How does a nanobody grip a surface that is oily in one place and charged right next door? This site on a PRD domain-containing protein from Erysipelotrichales mixes phenylalanines, leucines and a methionine with arginines, histidines and glutamates. A binder has to cover the nonpolar patches without stranding the charges. All binding outcomes and structures here are computed predictions, with no affinity measurements behind them.

Target: FITLHIHSAISVNKVGQSMEVMRVIREFFKKLQADLNIRIDANSLSYIRLMNHIKFLLLRLNNNEELQMDITEFTKEKFPFAYEQARVLCEQLSHVLRKDLPDSELGYLALHMERILSSTSIS

Starting nanobody: QVQLVEYGGGSVQAGGYLRLSCVASGSVDGIDFMGWYRQAPGKERELVASILDGVITRYADSVKGRFTISRDNAKNTVYLQMNSLKPEDTAVYYCAAVHLENVDKGYWGQGTQVTVSS

This is the structural model for those sequences.
């Protein structure tokens, strides 16, 4: 019973955390669409890939794991706007998660952000 | 499920040149980012040159104007042309690739030694 209760509590906490993260991301992109006067398709491959990345980011944070490859300087130099948007999203995620995200996560979020912005900037 | 193999390392005199290649095999569809890192003894691994989508390139300041990265998508191969080599370029050079479709998995080659003597 004790083991089952612990697993159940952990599962409920992870579901609640995931729902807060999803809300933060939705609100972030709602604001971004309004600010830029663009449409971002939540069914797009690039958006789905961002959401999958975030799911594994949560797992890495729970396990105190970091990504092995840091691409942050590349994205900062080549995609400065997407990088800045990713930095803002990272701050909002850190606030909800009550944890600092490793710097390596920022580089990947910036690449995902660039993919989303590139796929919708014309529409 | 991606394997990276580096070729072309070796020893040269300062001012010489080398061309490294890195062949990717396995689940190579969806590799977006490829690059070359290097690690000198006692130092951290540093990004030397990178290429996104076969087109967008970035270089470390220490190699700008001397090194050129390129990618042959048909062969799933990335190249590093290294000109005007300096003793400071001596390191193990690692190929790296990012496969965003597979939960942003990064892959490393085993490395190839580059030695530049005075």
């Amino acid at each position: 019973f004790i083991t089952l209760h612990i697993h159940s509590a952990i599962s409920v906490n992870k579901v609640g955390q995931s729902m807060e993260v999803m809300r933060v991301i939705r609100e972030f992109f709602k604001k971004l669409q309004a600010d830029l006067n663009i449409r971002i398709d939540a069914n797009s491959l690039s958006y789905i890939r961002l959401m999958n990345h975030i799911k594994f980011l949560l797992l890495r944070l729970n396990n105190n794991e970091e990504l092995q490859m840091d691409i942050t300087e590349f994205t900062k130099e080549k995609f400065p706007f997407a990088y800045e948007q990713a930095r803002v999203l990272c701050e909002q995620l850190s606030h909800v998660l009550r944890k600092d995200l490793p710097d390596s996560e920022l580089g990947y979020l910036a690449l995902h952000m660039e993919r989303i912005l590139s796929s919708t900037s014309i529409s | 499920q991606v394997q990276l193999v580096e070729y072309g390392g070796g020893s040269v005199q300062a001012g010489g040149y080398l061309r490294l290649s890195c062949v990717a095999s396995g689940s190579v569809d969806g590799i977006d980012f490829m690059g070359w890192y290097r690690q000198a003894p006692g130092k951290e691994r540093e990004l030397v040159a990178s290429i996104l989508d076969g087109v967008i390139t970035r270089y470390a300041d220490s190699v700008k104007g001397r090194f050129t990265i390129s990618r042959d998508n048909a062969k799933n191969t990335v190249y590093l042309q290294m000109n005007s080599l300096k003793p400071e370029d001596t390191a193990v050079y690692y190929c790296a690739a990012v496969h965003l479709e597979n939960v942003d998995k990064g892959y490393w080659g085993q490395g190839t030694q580059v030695t530049v003597s005075s």

Numbering is sequential along each chain, not by an antibody scheme. Each candidate is made from, and compared with, the baseline: the best design so far.

Problem: What does D32W do in the nanobody's first binding loop, CDR1?

Solution: It is predicted to impair binding severely. D32 forms a salt bridge with target R115, and the mutant has no reliable docking position. Losing the charge, adding bulk, or both could be responsible.

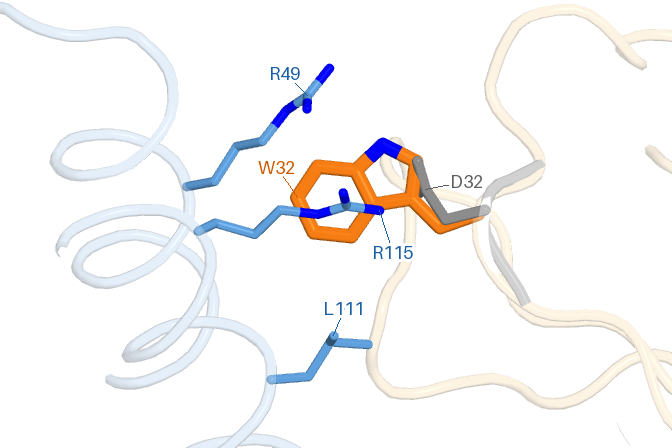
D32W near target R49, L111 and R115, with the old side chain gray, the new one orange and target residues blue. These views use one predicted model apiece and draw its polar contacts as dashes; the text counts only contacts that most of the models share.

Problem: How does D104L fare in CDR3?

Solution: Predicted binding is essentially unchanged, so the baseline stays. D104 hydrogen-bonds to target H53 and H112, whereas leucine lies against target E65. The binder's V103 moves onto target H53, L67 and Y108, perhaps compensating.

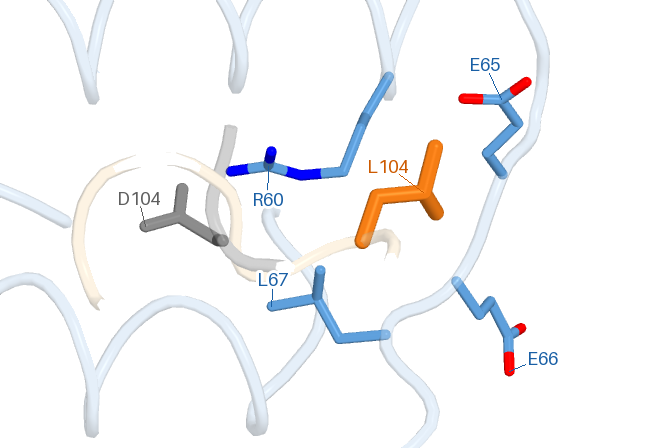
D104L with target R60, E65, E66 and L67.

Problem: What about L100M+D104W, both in CDR3?

Solution: The pair is expected to hurt. It alters the leucine touching target L111 and the aspartate bonded to the target's histidines. No dependable complex emerges, and neither mutation can be singled out.

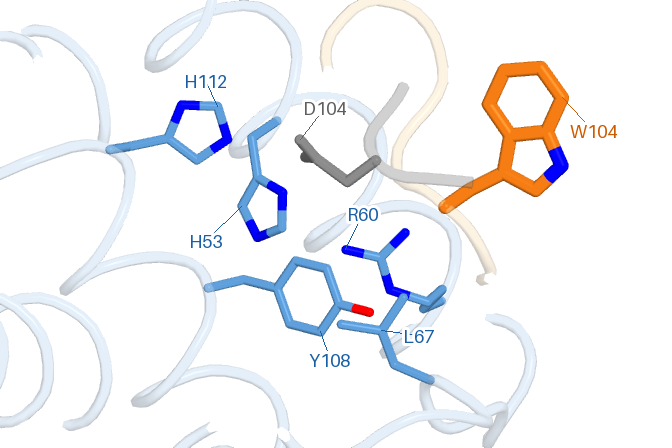
D104W among target H53, R60, Y108 and H112.

Problem: What does L52I do in CDR2?

Solution: It is predicted to impair binding sharply. L52 nestles against target F74, F79 and L111, but the isoleucine version cannot be placed with confidence. Isoleucine is similarly oily but branches nearer the backbone, which suggests that shape matters here.

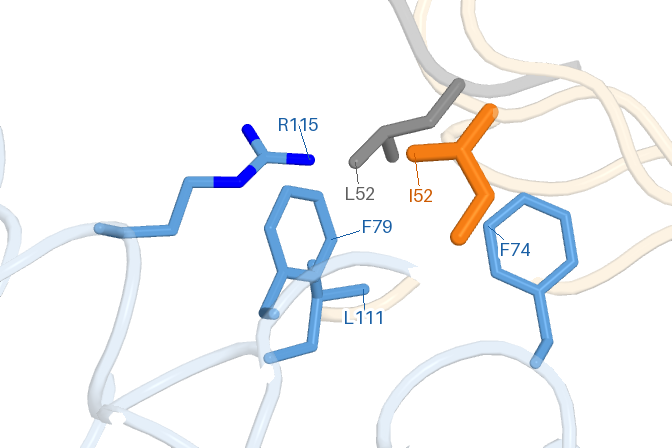
L52I beside target F74, F79 and L111.

Problem: How does D53S+D104S, spanning CDR2 and CDR3, compare?

Solution: It is expected to hurt. Serine cannot reproduce D53's salt bridge with target R115 and may be too short to reach the histidines that D104 contacts. The binding geometry becomes uncertain.

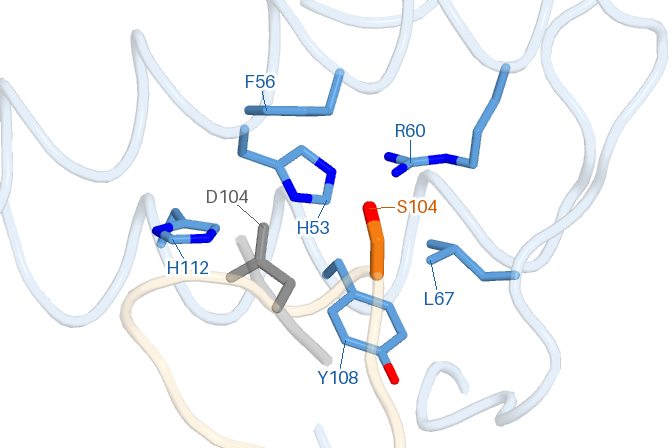
D104S near target H53, Y108 and H112.

Problem: What comes of G106S in CDR3?

Solution: It is predicted to improve binding and joins the baseline. Both glycine and serine only graze target M69, so direct contact does not explain the gain.

The nanobody does shift. Its F33 leaves target I71 and F74 for L111, its framework L47 meets F74 as its L52 withdraws, and its R58 hydrogen-bonds to the backbone of target K78. Serine, being less flexible than glycine, may favor a different loop shape.

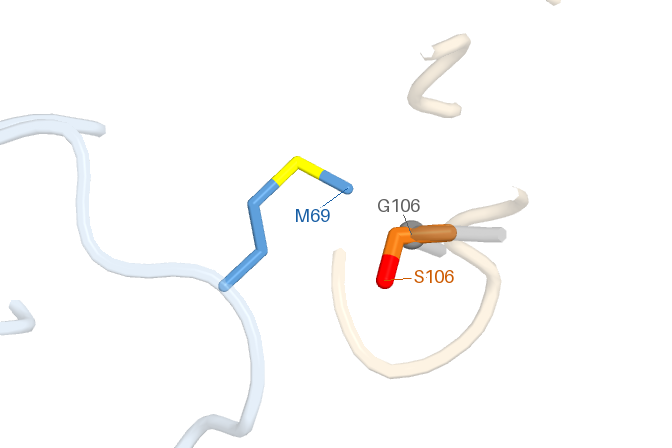
G106S next to target M69.

Problem: With S106 in place, what does L52Q+R58D do in CDR2?

Solution: It is expected to hurt badly, and no convincing complex forms. L52 now only brushes the target, but R58 lies along target F74, K78 and F79 and forms a salt bridge with E114. A short, negative aspartate would plausibly lose that packing and repel E114, though the glutamine may share the blame.

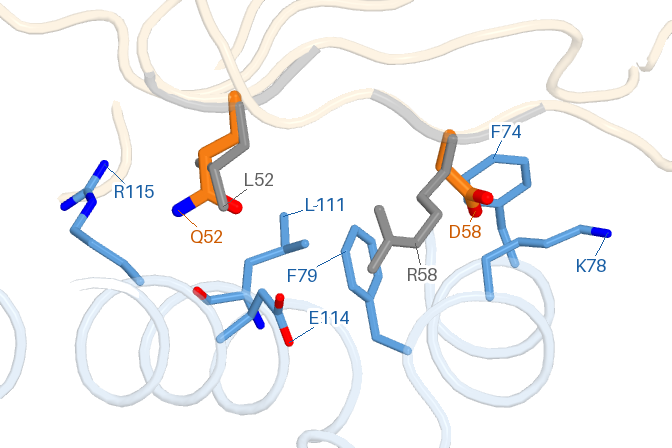
L52Q+R58D with target F74, K78, F79, L111 and E114.

Problem: How does CDR3 respond to V103I+D104E+S106N?

Solution: The trio is predicted to impair binding. Binder residue 103 trades target H53, L67 and Y108 for F56. Residue 104, which in this baseline forms a salt bridge with target R60, instead hydrogen-bonds to H53 and H112, while the binder's L100 loses its backbone bonds to those histidines.

N106 adds hydrogen bonds to target Y108 and the backbone of Q68 and M69. The new bonds apparently do not repay what is displaced.

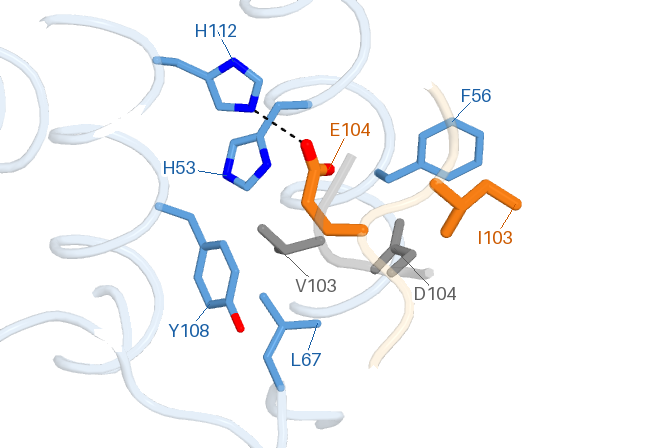
V103I+D104E amid target H53, F56, L67, Y108 and H112.

Problem: What does D53S do on its own?

Solution: It is expected to hurt greatly, leaving no trustworthy binding position. The binder's D53 both touches target R115 and pairs with its charge, so this baseline probably depends on that interaction.

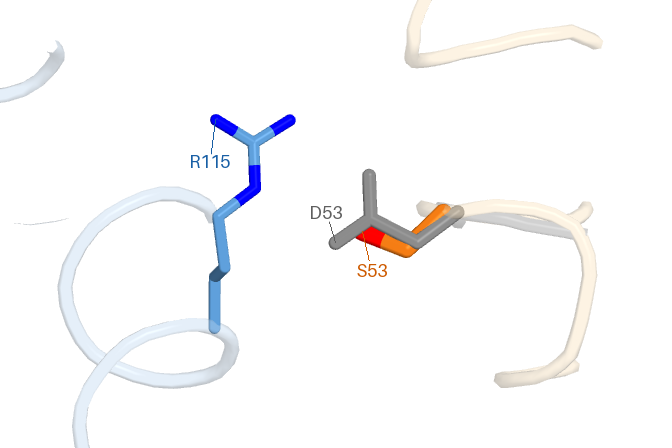
D53S beside target R115.

Problem: Where does I56Y+Y107F, in CDR2 and CDR3, leave the design?

Solution: The pair is expected to hurt. Y56 keeps isoleucine's contact with target F79 and adds F74, while binder residue 107 loses its faint touch on target M69. The binder's F33 and L52 return to target F74, but its L47 leaves that residue and its D32 no longer packs against target R115. These exchanges do not clearly explain the decline.

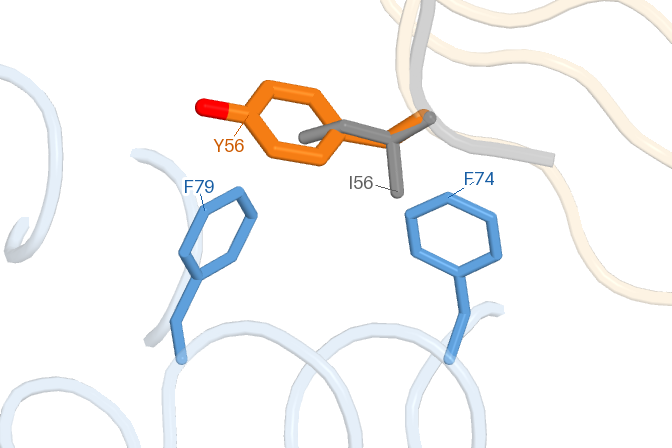
I56Y beside target F74 and F79.

Problem: What is the effect of E101L in CDR3?

Solution: Predicted binding is heavily impaired. E101 makes a salt bridge with target R49 and a hydrogen bond to target N52. Leucine's side chain can make neither, a likely reason this candidate finds no clear seat.

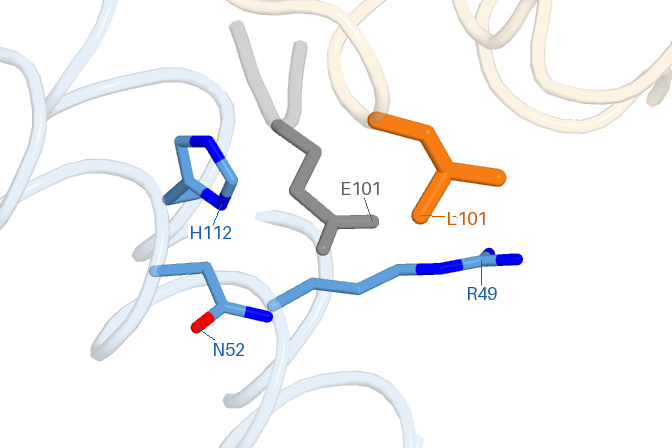
E101L near target R49, N52 and H112.

Problem: What happens with F33I+L100E+V103I, across CDR1 and CDR3?

Solution: It is expected to hurt severely, and its placement is unreliable. The binder's F33 and L100 both touch target L111, while its V103 meets target H53, L67 and Y108. Burying glutamate's charge there could be costly, but that mutation is not tested alone.

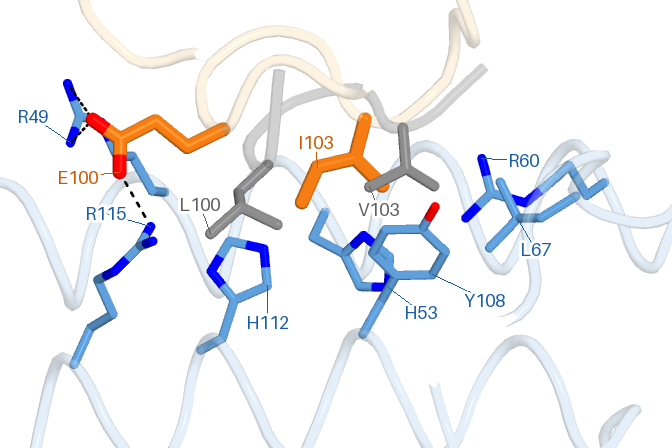
L100E+V103I among target H53, L67, Y108 and H112.

Problem: How does F33L+S50N+E101L, touching all three loops, fare?

Solution: It is predicted to impair binding, though less than E101L alone. The nanobody repositions, with L33 on target M69 and I71, and N50 keeping serine's contact with target F74. L101 still touches target R49, but the salt bridge and the bond to target N52 are gone. The accompanying mutations seem to cushion that loss.

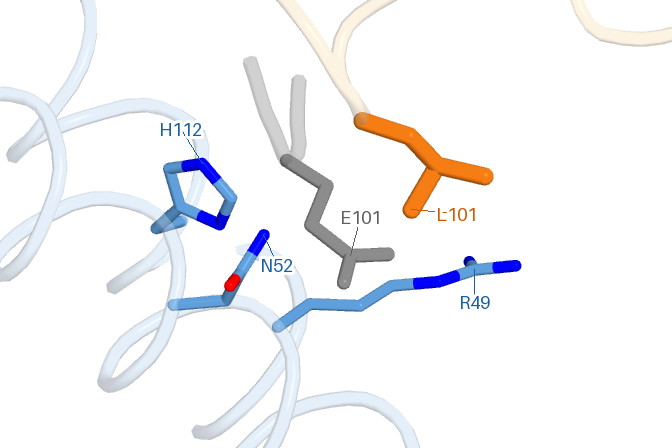
E101L in this triple mutant, with target R49, N52 and H112.

Problem: What does L100V+V103P do to CDR3?

Solution: The pair is expected to help, and both enter the baseline. V100 keeps contact with target L111 but gives up leucine's other packing and the backbone bonds to the histidines. P103 retains valine's partners, target H53, L67 and Y108.

The binder shifts, bringing its F33 onto target M69, I71 and F74. Proline may stiffen the loop in a useful shape, although the credit cannot be divided.

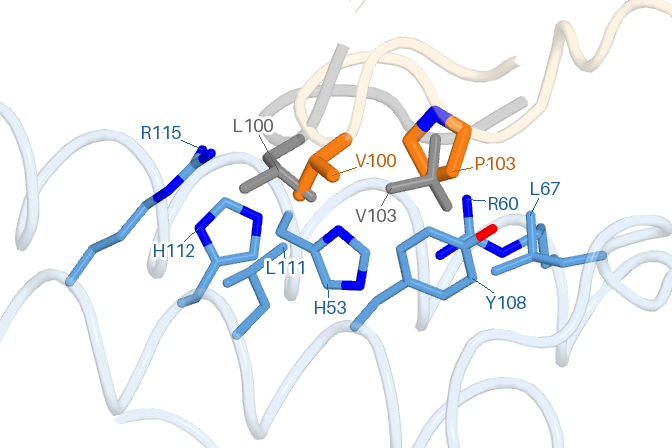
L100V+V103P with target H53, L67, Y108, L111 and H112.

Problem: What follows from L52Y+R58Y+H99R, in CDR2 and CDR3?

Solution: The set is predicted to improve binding and is kept. Y52 preserves leucine's contacts with target F74, F79 and L111 and adds a hydrogen bond to R115, while the binder's D53 loses its salt bridge to that arginine. Y58 rests against target E73, F74 and E77, and framework K64 takes over the salt bridge to E77, despite the binder's negative D61 nearby.

Framework Y37 gains a hydrogen bond to the backbone of target D70. Binder residue 99 makes no lasting contact before or after. Tyrosine's ring and polar tip plausibly suit this border between oily and charged surface, but no single mutation is isolated.

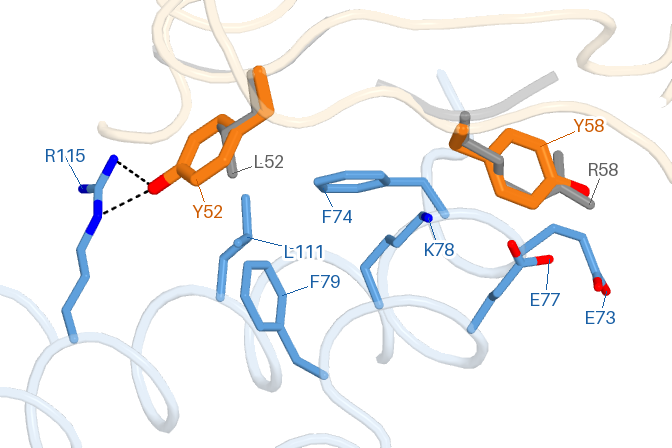
L52Y+R58Y against target E73, F74, E77, F79, L111 and R115.

The best design overall carries L52Y+R58Y+H99R+L100V+V103P+G106S and is predicted to bind far better than the start.

Final nanobody: QVQLVEYGGGSVQAGGYLRLSCVASGSVDGIDFMGWYRQAPGKERELVASIYDGVITYYADSVKGRFTISRDNAKNTVYLQMNSLKPEDTAVYYCAAVRVENPDKSYWGQGTQVTVSS

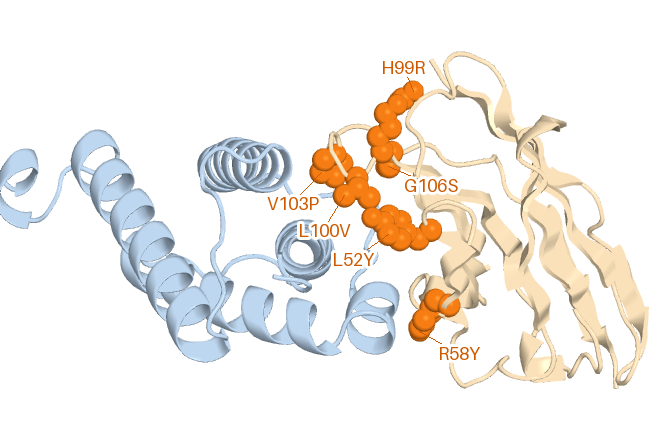
The final complex, with the target pale blue, the binder pale orange and the mutated side chains as orange spheres.

So what does this target want? The predictions favor nonpolar cover for target M69, I71, F74, F79 and L111, supplied by binder F33, Y37, Y52, I56, Y58, V100 and W108. They also favor acids at binder positions 32 and 101, facing target R115 and R49. Binder D53 matters while it pairs with R115, whereas D104, which ends beside target R60, tolerates leucine in the starting design. Within CDR3, they favor serine at 106 and the pairing of V100 with P103.

The predictions argue against removing the acids that face R49 and R115, and against isoleucine at binder position 52. More tentatively, they discourage new negative charges at binder positions 58 and 100, beside the target's oily patches.